User: The target is a thioredoxin family protein from Mycoplasma: MKITPWEDALKLITNKENTNVTFFVIFTRHQDWNCMVMSEEYKIVRKHFQNEKSVQFLHVDIDESKLLTEINSPFRVLQVPTFLIIFNNKVKRSGSGYYPREIMIDFIEENLD

The starting nanobody, numbered sequentially along its chain, is: QVKLQESGGGLVQPGGSLRLSCASSVPILSFNGIGWYRQAPGKQRELVAGILRSGNIYYADSVKGRFTISRDDAKNTVFLQMNSLTTEDTAVYYCNALKPILFSSVLYWGQGTQVTVSS

Computed backbone of the complex, before any changes:
């Protein structure tokens, strides 16, 4: 999964043409053990939805995007690893720390209905 | 109760080798990941090498090609073979394991073993 600068991810998320797209956004840090473990879960979630065009996956590096230094983060990402499920520019679900793939898959699927 | 015990540290000349061991009181496969951090004086801890439950392996760029991590699941032990050591490798090396709990995770740390590379 390619790392996307937050500014570019935000442009995709807020694009009016993407109103029917569910974004699964992960926030990670290099050389973070929890992030490495969760990256294996995230990969499986992405593969589960690989043919679902209404779901897009974005990967943001928290240090490269300087998100933990921003007091006014609009999506309240305070720690890593964190995922957000965003639809119509609104966070529908979020989670930090360890989340099994099955739970994250369920969260995405509930938003597709 | 999870316990991690490191061994194999010591004093070695530049270019030399050491092999670190980390014995776990519980099966290695009960962790989602297990590996090695190091901390040099005045620096932050950095992840050196790790093995995920899947078998996937991570190495820091600074040690690739010189260090090899391995595990023996039957002995509940993880090893770090360190070759071509330089003074920059001088640090306390910690065994570290990640055990997931729902919505969080728990890190277990060993006591550390000193590695000193000095002529």
């Amino acid at each position: 999964m390619k790392i996307t600068p937050w500014e570019d991810a935000l442009k995709l998320i807020t694009n009016k043409e993407n109103t029917n797209v569910t974004f699964f956004v992960i926030f990670t840090r290099h050389q973070d053990w929890n992030c490495m473990v969760m990256s294996e879960e995230y990969k499986i979630v992405r593969k589960h939805f690989q043919n679902e065009k209404s779901v897009q996956f974005l990967h943001v590096d928290i240090d490269e995007s300087k998100l933990l230094t921003e007091i006014n983060s609009p999506f309240r990402v305070l720690q890593v690893p964190t995922f957000l499920i965003i639809f119509n520019n609104k966070v529908k679900r979020s989670g930090s720390g360890y989340y099994p793939r099955e739970i994250m898959i369920d969260f995405i699927e509930e938003n597709l209905d | 109760q999870v316990k991690l015990q490191e061994s194999g540290g010591g004093l070695v000349q530049p270019g030399g080798s050491l092999r670190l061991s980390c014995a776990s009181s519980v099966p290695i496969l009960s962790f989602n990941g297990i590996g090695w951090y190091r901390q040099a004086p005045g620096k932050q801890r950095e992840l050196v090498a790790g093995i995920l439950r899947s078998g996937n392996i991570y190495y820091a760029d600074s040690v690739k090609g010189r260090f090899t991590i391995s595990r023996d699941d039957a002995k509940n032990t993880v090893f770090l073979q360190m070759n071509s050591l330089t003074t920059e490798d001088t640090a306390v090396y910690y065994c570290n394991a990640l055990k997931p709990i729902l919505f969080s995770s728990v890190l277990y740390w060993g006591q550390g073993t000193q590695v000193t590379v000095s002529s």

Model: All structures and binding outcomes here are predicted, not measured.

User: Binder Gly50 in CDR2 grazes target Trp33, and Ser54 hydrogen-bonds to target Glu40. Where does Gly50Leu/Ser54Thr stand against the starting sequence?

Model: Behind it, by prediction, with no reliable pose. Leucine may crowd Trp33, but the edits cannot be separated.

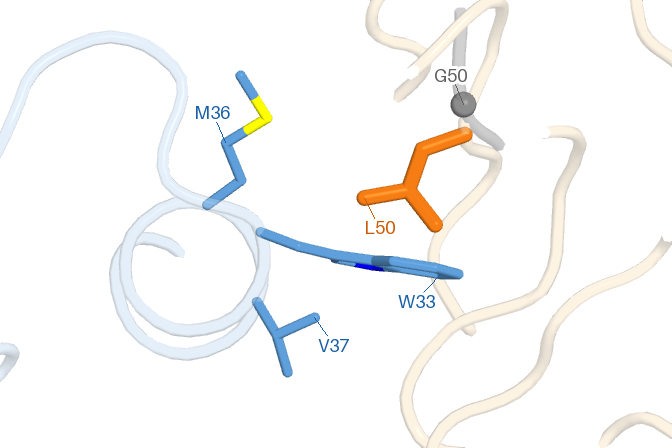
Gly50Leu near target Trp33, Met36 and Val37, with the old side chain gray, the new one orange and the target blue. Each close-up shows one of several predicted models, with close polar atoms joined by dashes; the text counts only contacts that most of the models share.

User: In CDR3, Leu98 lies against target Trp33, Asn34 and Val37, and Leu102 against target Pro100. Is Leu98Glu/Leu102Ile a better binder?

Model: No, it is predicted to be poorer, and its placement is uncertain. Burying a charge on that largely nonpolar patch could be costly, though Leu102Ile may contribute.

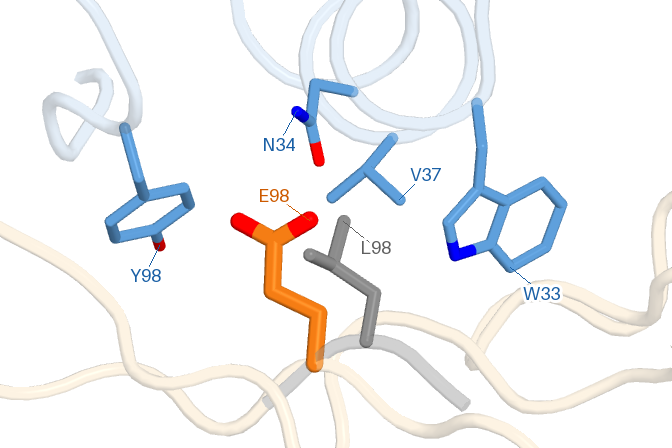
Leu98Glu with target Trp33, Asn34, Val37 and Tyr98.

User: Ile34 in CDR1 just brushes target Trp33. Does Ile34Tyr make a better or worse binder?

Model: A worse one in the model, with no convincing complex. This position usually faces the nanobody's core, where tyrosine may not fit.

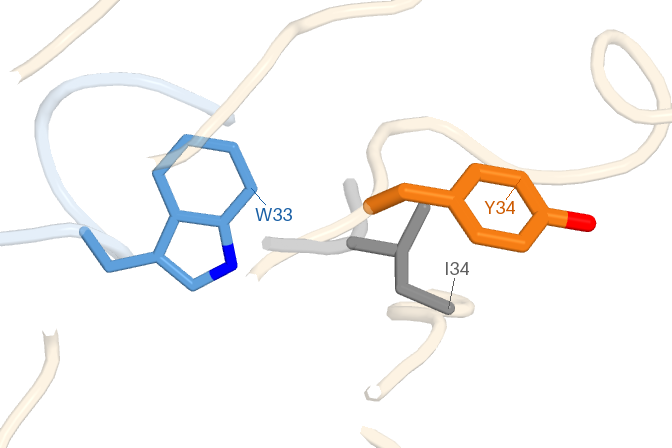
Ile34Tyr beside target Trp33.

User: Leu52 in CDR2 touches target Trp33, Val37 and Glu40. Is Leu52Pro/Leu98His, which also replaces the leucine by target Asn34, worse?

Model: Yes, predicted binding is worse, and no pose is dependable. Losing two leucines probably weakens the hydrophobic cover over Trp33 and Val37.

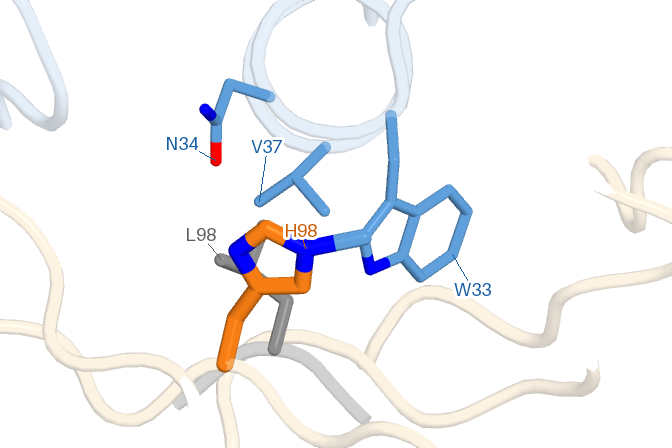
Leu98His with target Trp33, Asn34 and Val37.

User: Asn32 in CDR1 rests on target Val37. Is Asn32Asp worth keeping?

Model: No, predicted binding declines, leaving the pose uncertain. The shape hardly changes, so the likely problem is negative charge beside nonpolar valine.

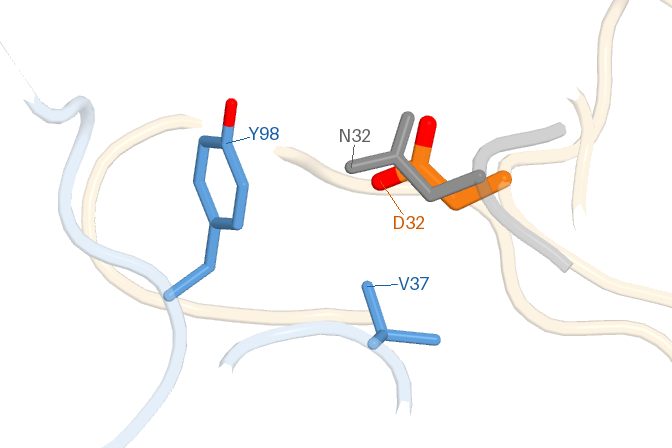
Asn32Asp near target Val37 and Tyr98.

User: In CDR3, Phe103 and Ser104 both form backbone hydrogen bonds with target Tyr98, and Phe103 leans on target Tyr99. Phe103Gly/Ser104Gly: keep, cut or indifferent?

Model: Indifferent; predicted binding is about flat, so the parent sequence stays. Gly103 retains its backbone bond, while Gly104 only skims the target. Binder Leu102 picks up Tyr99, and Leu52 loses target Val37. Gains and losses may cancel.

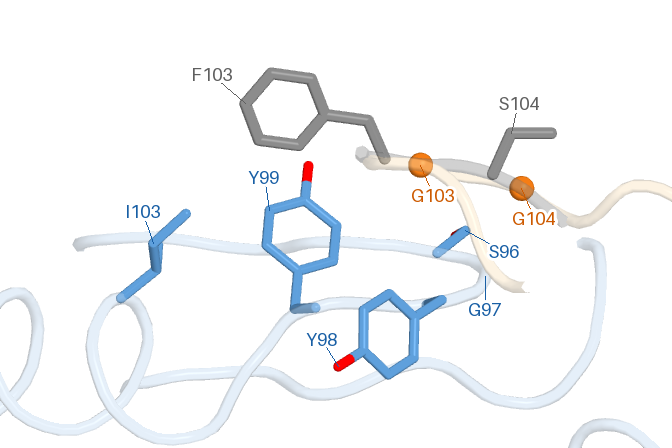
Phe103Gly/Ser104Gly with target Ser96, Gly97, Tyr98, Tyr99 and Ile103.

User: Binder Pro100 in CDR3 sits against target Tyr98. Where does Pro100Gly stand?

Model: Ahead in the prediction, and it becomes the parent sequence. Glycine hardly touches Tyr98, so contacts don't explain the gain. Perhaps the loop settles better without proline's constraint.

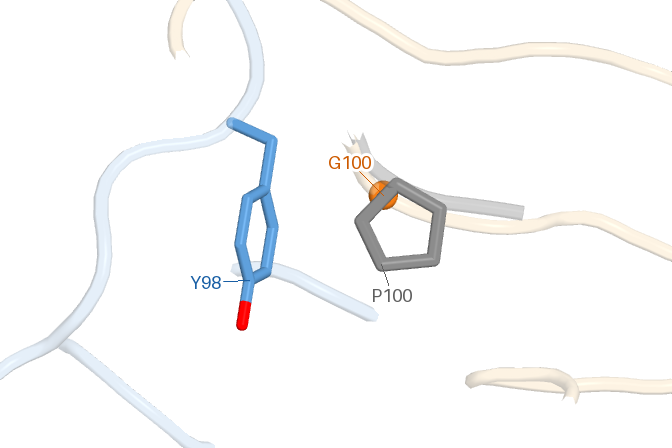
Pro100Gly beside target Tyr98.

User: Tyr58 in CDR2 now hydrogen-bonds to target Gln31 and contacts both it and Met36. Is Tyr58Trp better?

Model: No, they are predicted to be on par, and tyrosine stays. Tryptophan keeps the packing but loses the hydrogen bond. Binder Leu52 reaching Met36 and Leu102 reaching target Ile103 may compensate.

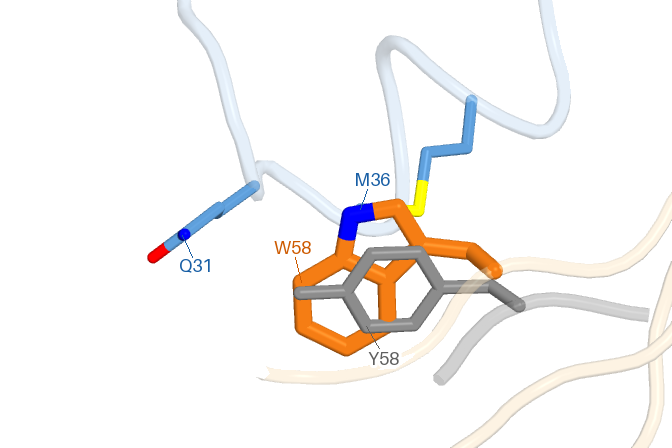
Tyr58Trp with target Gln31 and Met36.

User: Phe103 still bonds to target Tyr98 and leans on Tyr99. Does Phe103Gly, with Ser104 left intact, make a better or worse binder?

Model: A far better one by prediction, and the new parent sequence. Gly103 keeps the backbone bond, binder Ser104 regains its own to Tyr98, and Leu102 shifts from target Pro100 to Tyr99. Removing the ring probably lets the backbones pair more snugly. The earlier double mutant had both Pro100 and Gly104, so either could have masked this benefit.

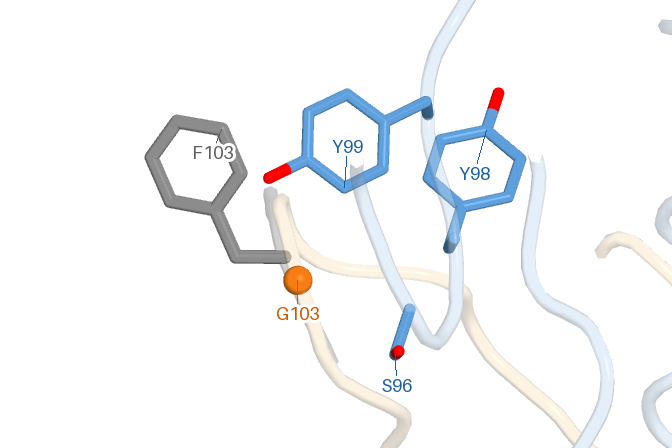
Phe103Gly with target Ser96, Tyr98 and Tyr99.

User: Binder Ile34 still only grazes target Trp33. Is Ile34Val worse?

Model: No, the model finds them comparable, and isoleucine stays. Valine makes the same marginal contact. A compact aliphatic residue apparently fits where tyrosine does not.

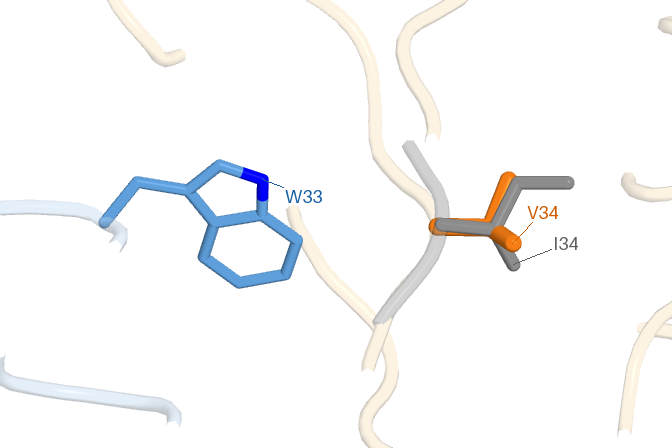
Ile34Val beside target Trp33.

User: Tyr58 lies against target Gln31 and Met36. Is Tyr58Arg worth keeping?

Model: Not especially; predicted binding barely changes, and it is not adopted. Arginine keeps Met36 and trades Gln31 for a hydrogen bond to target Ser39, seemingly an even exchange.

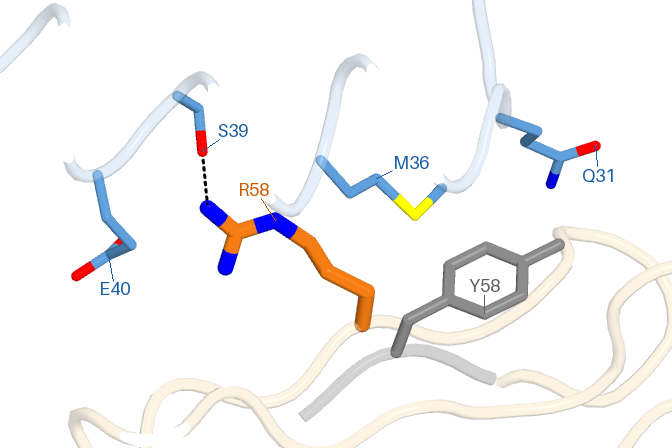
Tyr58Arg with target Gln31, Met36, Ser39 and Glu40.

User: Gly33 in CDR1 brushes target Trp33, and Leu102 rests on target Tyr99. Gly33Leu/Leu102Ala: keep, cut or indifferent?

Model: Cut; predicted binding worsens sharply, with no reliable pose. Leucine may crowd Trp33 while alanine gives up the packing on Tyr99.

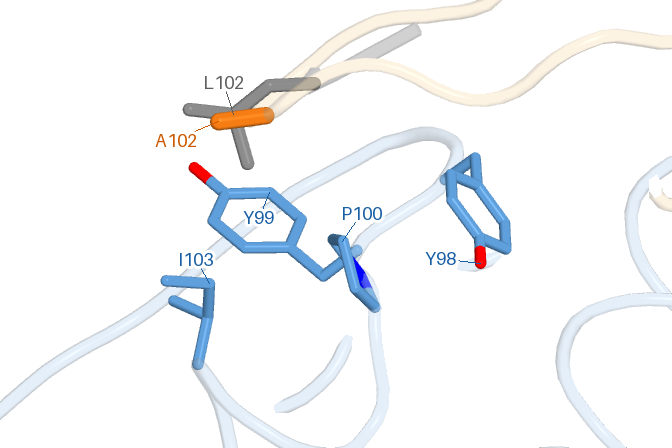
Leu102Ala with target Tyr98, Tyr99, Pro100 and Ile103.

User: Gly33 and CDR3's Leu107 each make only slight contact with target Trp33. Where does Gly33Leu/Leu107Phe stand?

Model: Behind the parent sequence, by prediction. Leu33 presses on target Trp33 and Val37, Phe107 grazes target Asn34, and binder Leu52 loses Trp33. The added leucine may displace a useful contact. Both Gly33Leu mutants fare worse, though neither isolates it.

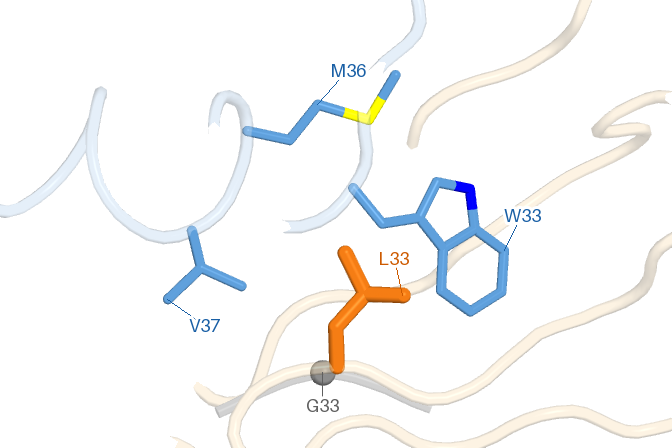
Gly33Leu with target Trp33, Met36 and Val37.

User: Ile57 in CDR2 has no lasting target contact, while Tyr58 touches target Gln31 and Met36. Is Ile57Pro/Tyr58Arg better?

Model: Yes, it is the better binder in the model and becomes the parent sequence. Arg58 touches Met36, hydrogen-bonds to target Ser39 and forms a salt bridge with target Glu40. Framework Asp61 gains hydrogen bonds to target His30 and Gln31. Pro57 makes no steady contact, but since arginine alone is neutral, proline may help by shaping the backbone.

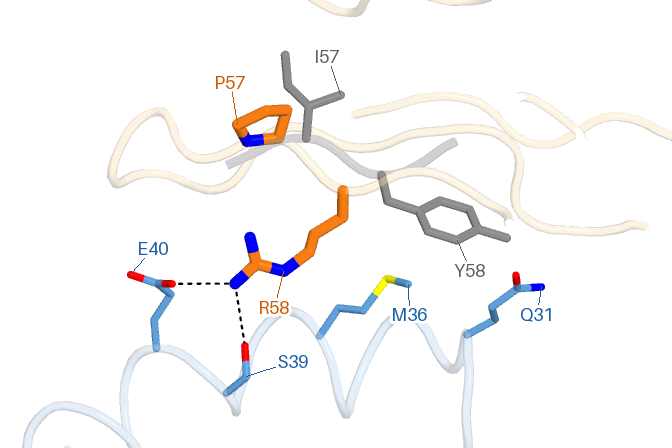
Ile57Pro/Tyr58Arg with target Gln31, Met36, Ser39 and Glu40.

User: Arg58 engages target Met36, Ser39 and Glu40. Does Arg58Gln make a better or worse binder?

Model: Neither; predicted binding stays comparable, and arginine remains. Glutamine keeps only the Met36 contact, suggesting that the salt bridge and Ser39 bond are dispensable.

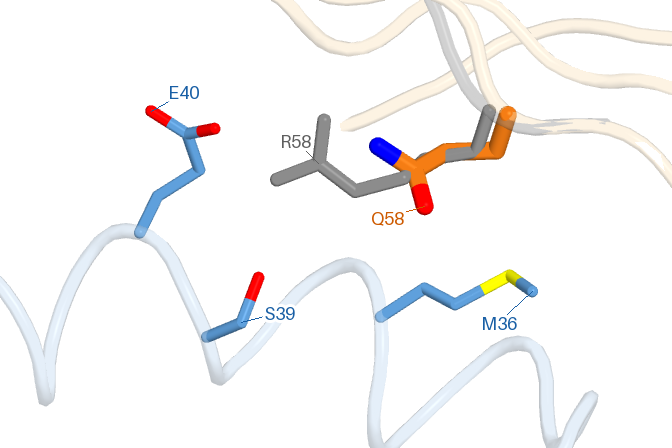
Arg58Gln with target Met36, Ser39 and Glu40.

User: Is Arg58Tyr, replacing that same arginine while keeping Pro57, worse?

Model: Yes, it is predicted to be worse. Tyrosine touches target Met36 and hydrogen-bonds to target Gln31, but the Ser39 and Glu40 contacts go, as do both of binder Asp61's bonds. Since glutamine is tolerated, losing the Asp61 bonds is the likelier cause. Proline's apparent benefit seems to depend on its neighbor.

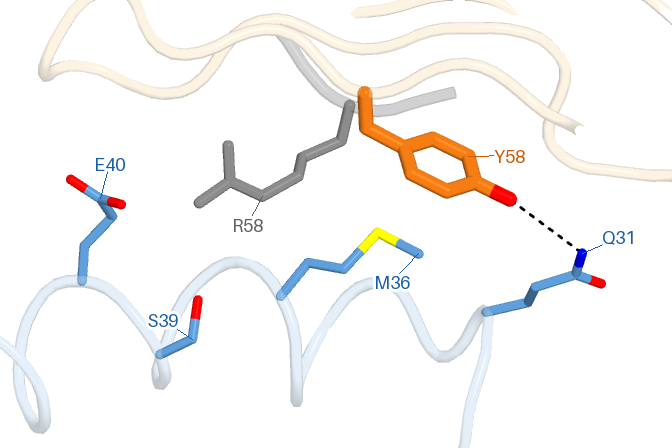
Arg58Tyr with target Gln31, Met36, Ser39 and Glu40.

User: Binder Leu52 now contacts target Trp33, Met36, Val37 and Glu40. Is Leu52Arg worth keeping?

Model: No, predicted binding declines steeply, and no convincing complex emerges. Despite the nearby Glu40, this spot is mostly hydrophobic and probably cannot accommodate a long, charged side chain.

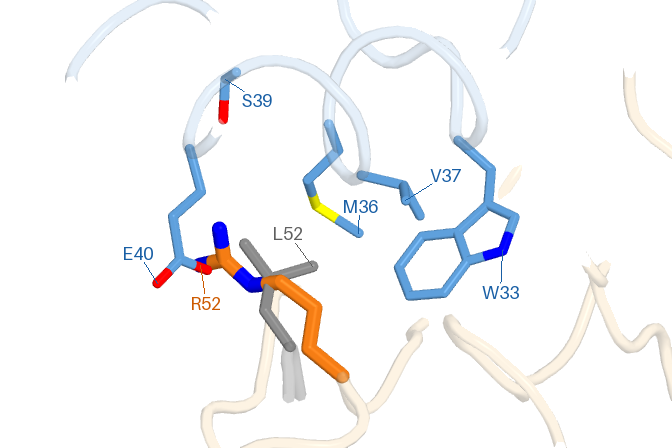
Leu52Arg with target Trp33, Met36, Val37, Ser39 and Glu40.

User: Which design is best overall?

Model: Ile57Pro/Tyr58Arg/Pro100Gly/Phe103Gly, which has a confidently modelled interface and is predicted to bind far better than the starting nanobody.

Its sequence is: QVKLQESGGGLVQPGGSLRLSCASSVPILSFNGIGWYRQAPGKQRELVAGILRSGNPRYADSVKGRFTISRDDAKNTVFLQMNSLTTEDTAVYYCNALKGILGSSVLYWGQGTQVTVSS

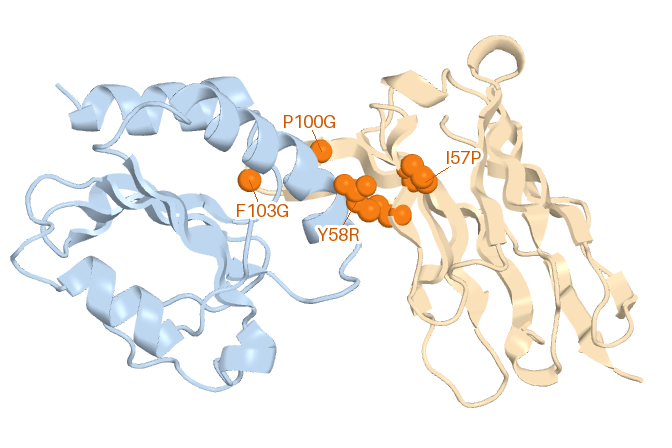
The whole final complex, with the target pale blue, the binder pale orange and side chains that differ from the start as orange spheres.

User: What does this target want from a binder?

Model: The predictions favor hydrophobic cover on the target helix carrying Trp33, Met36 and Val37, supplied by binder Leu52, Leu98 and framework Tyr37 and Leu47. Hydrogen bonds surround it: binder Ser54 and Asn56 to target Glu40, Asn96 to Trp33, Ser105 to Asn34, and Asp61 to His30 and Gln31. Most of these residues are never varied alone, so their individual importance is uncertain.

In CDR3, the predictions favor glycine at 100 and 103, with the backbone of 103 and 104 pairing with target Tyr98, and Leu102 lying on target Tyr99 and Ile103. Beside binder Pro57, arginine or glutamine suits position 58 better than tyrosine.

They argue against charge at binder positions 32 and 52 and a bulky ring at 34 or 103. Less certainly, because those edits come in pairs, they disfavor polar residues at 98, shrinking Leu102, and enlarging Gly33 or Gly50 next to target Trp33.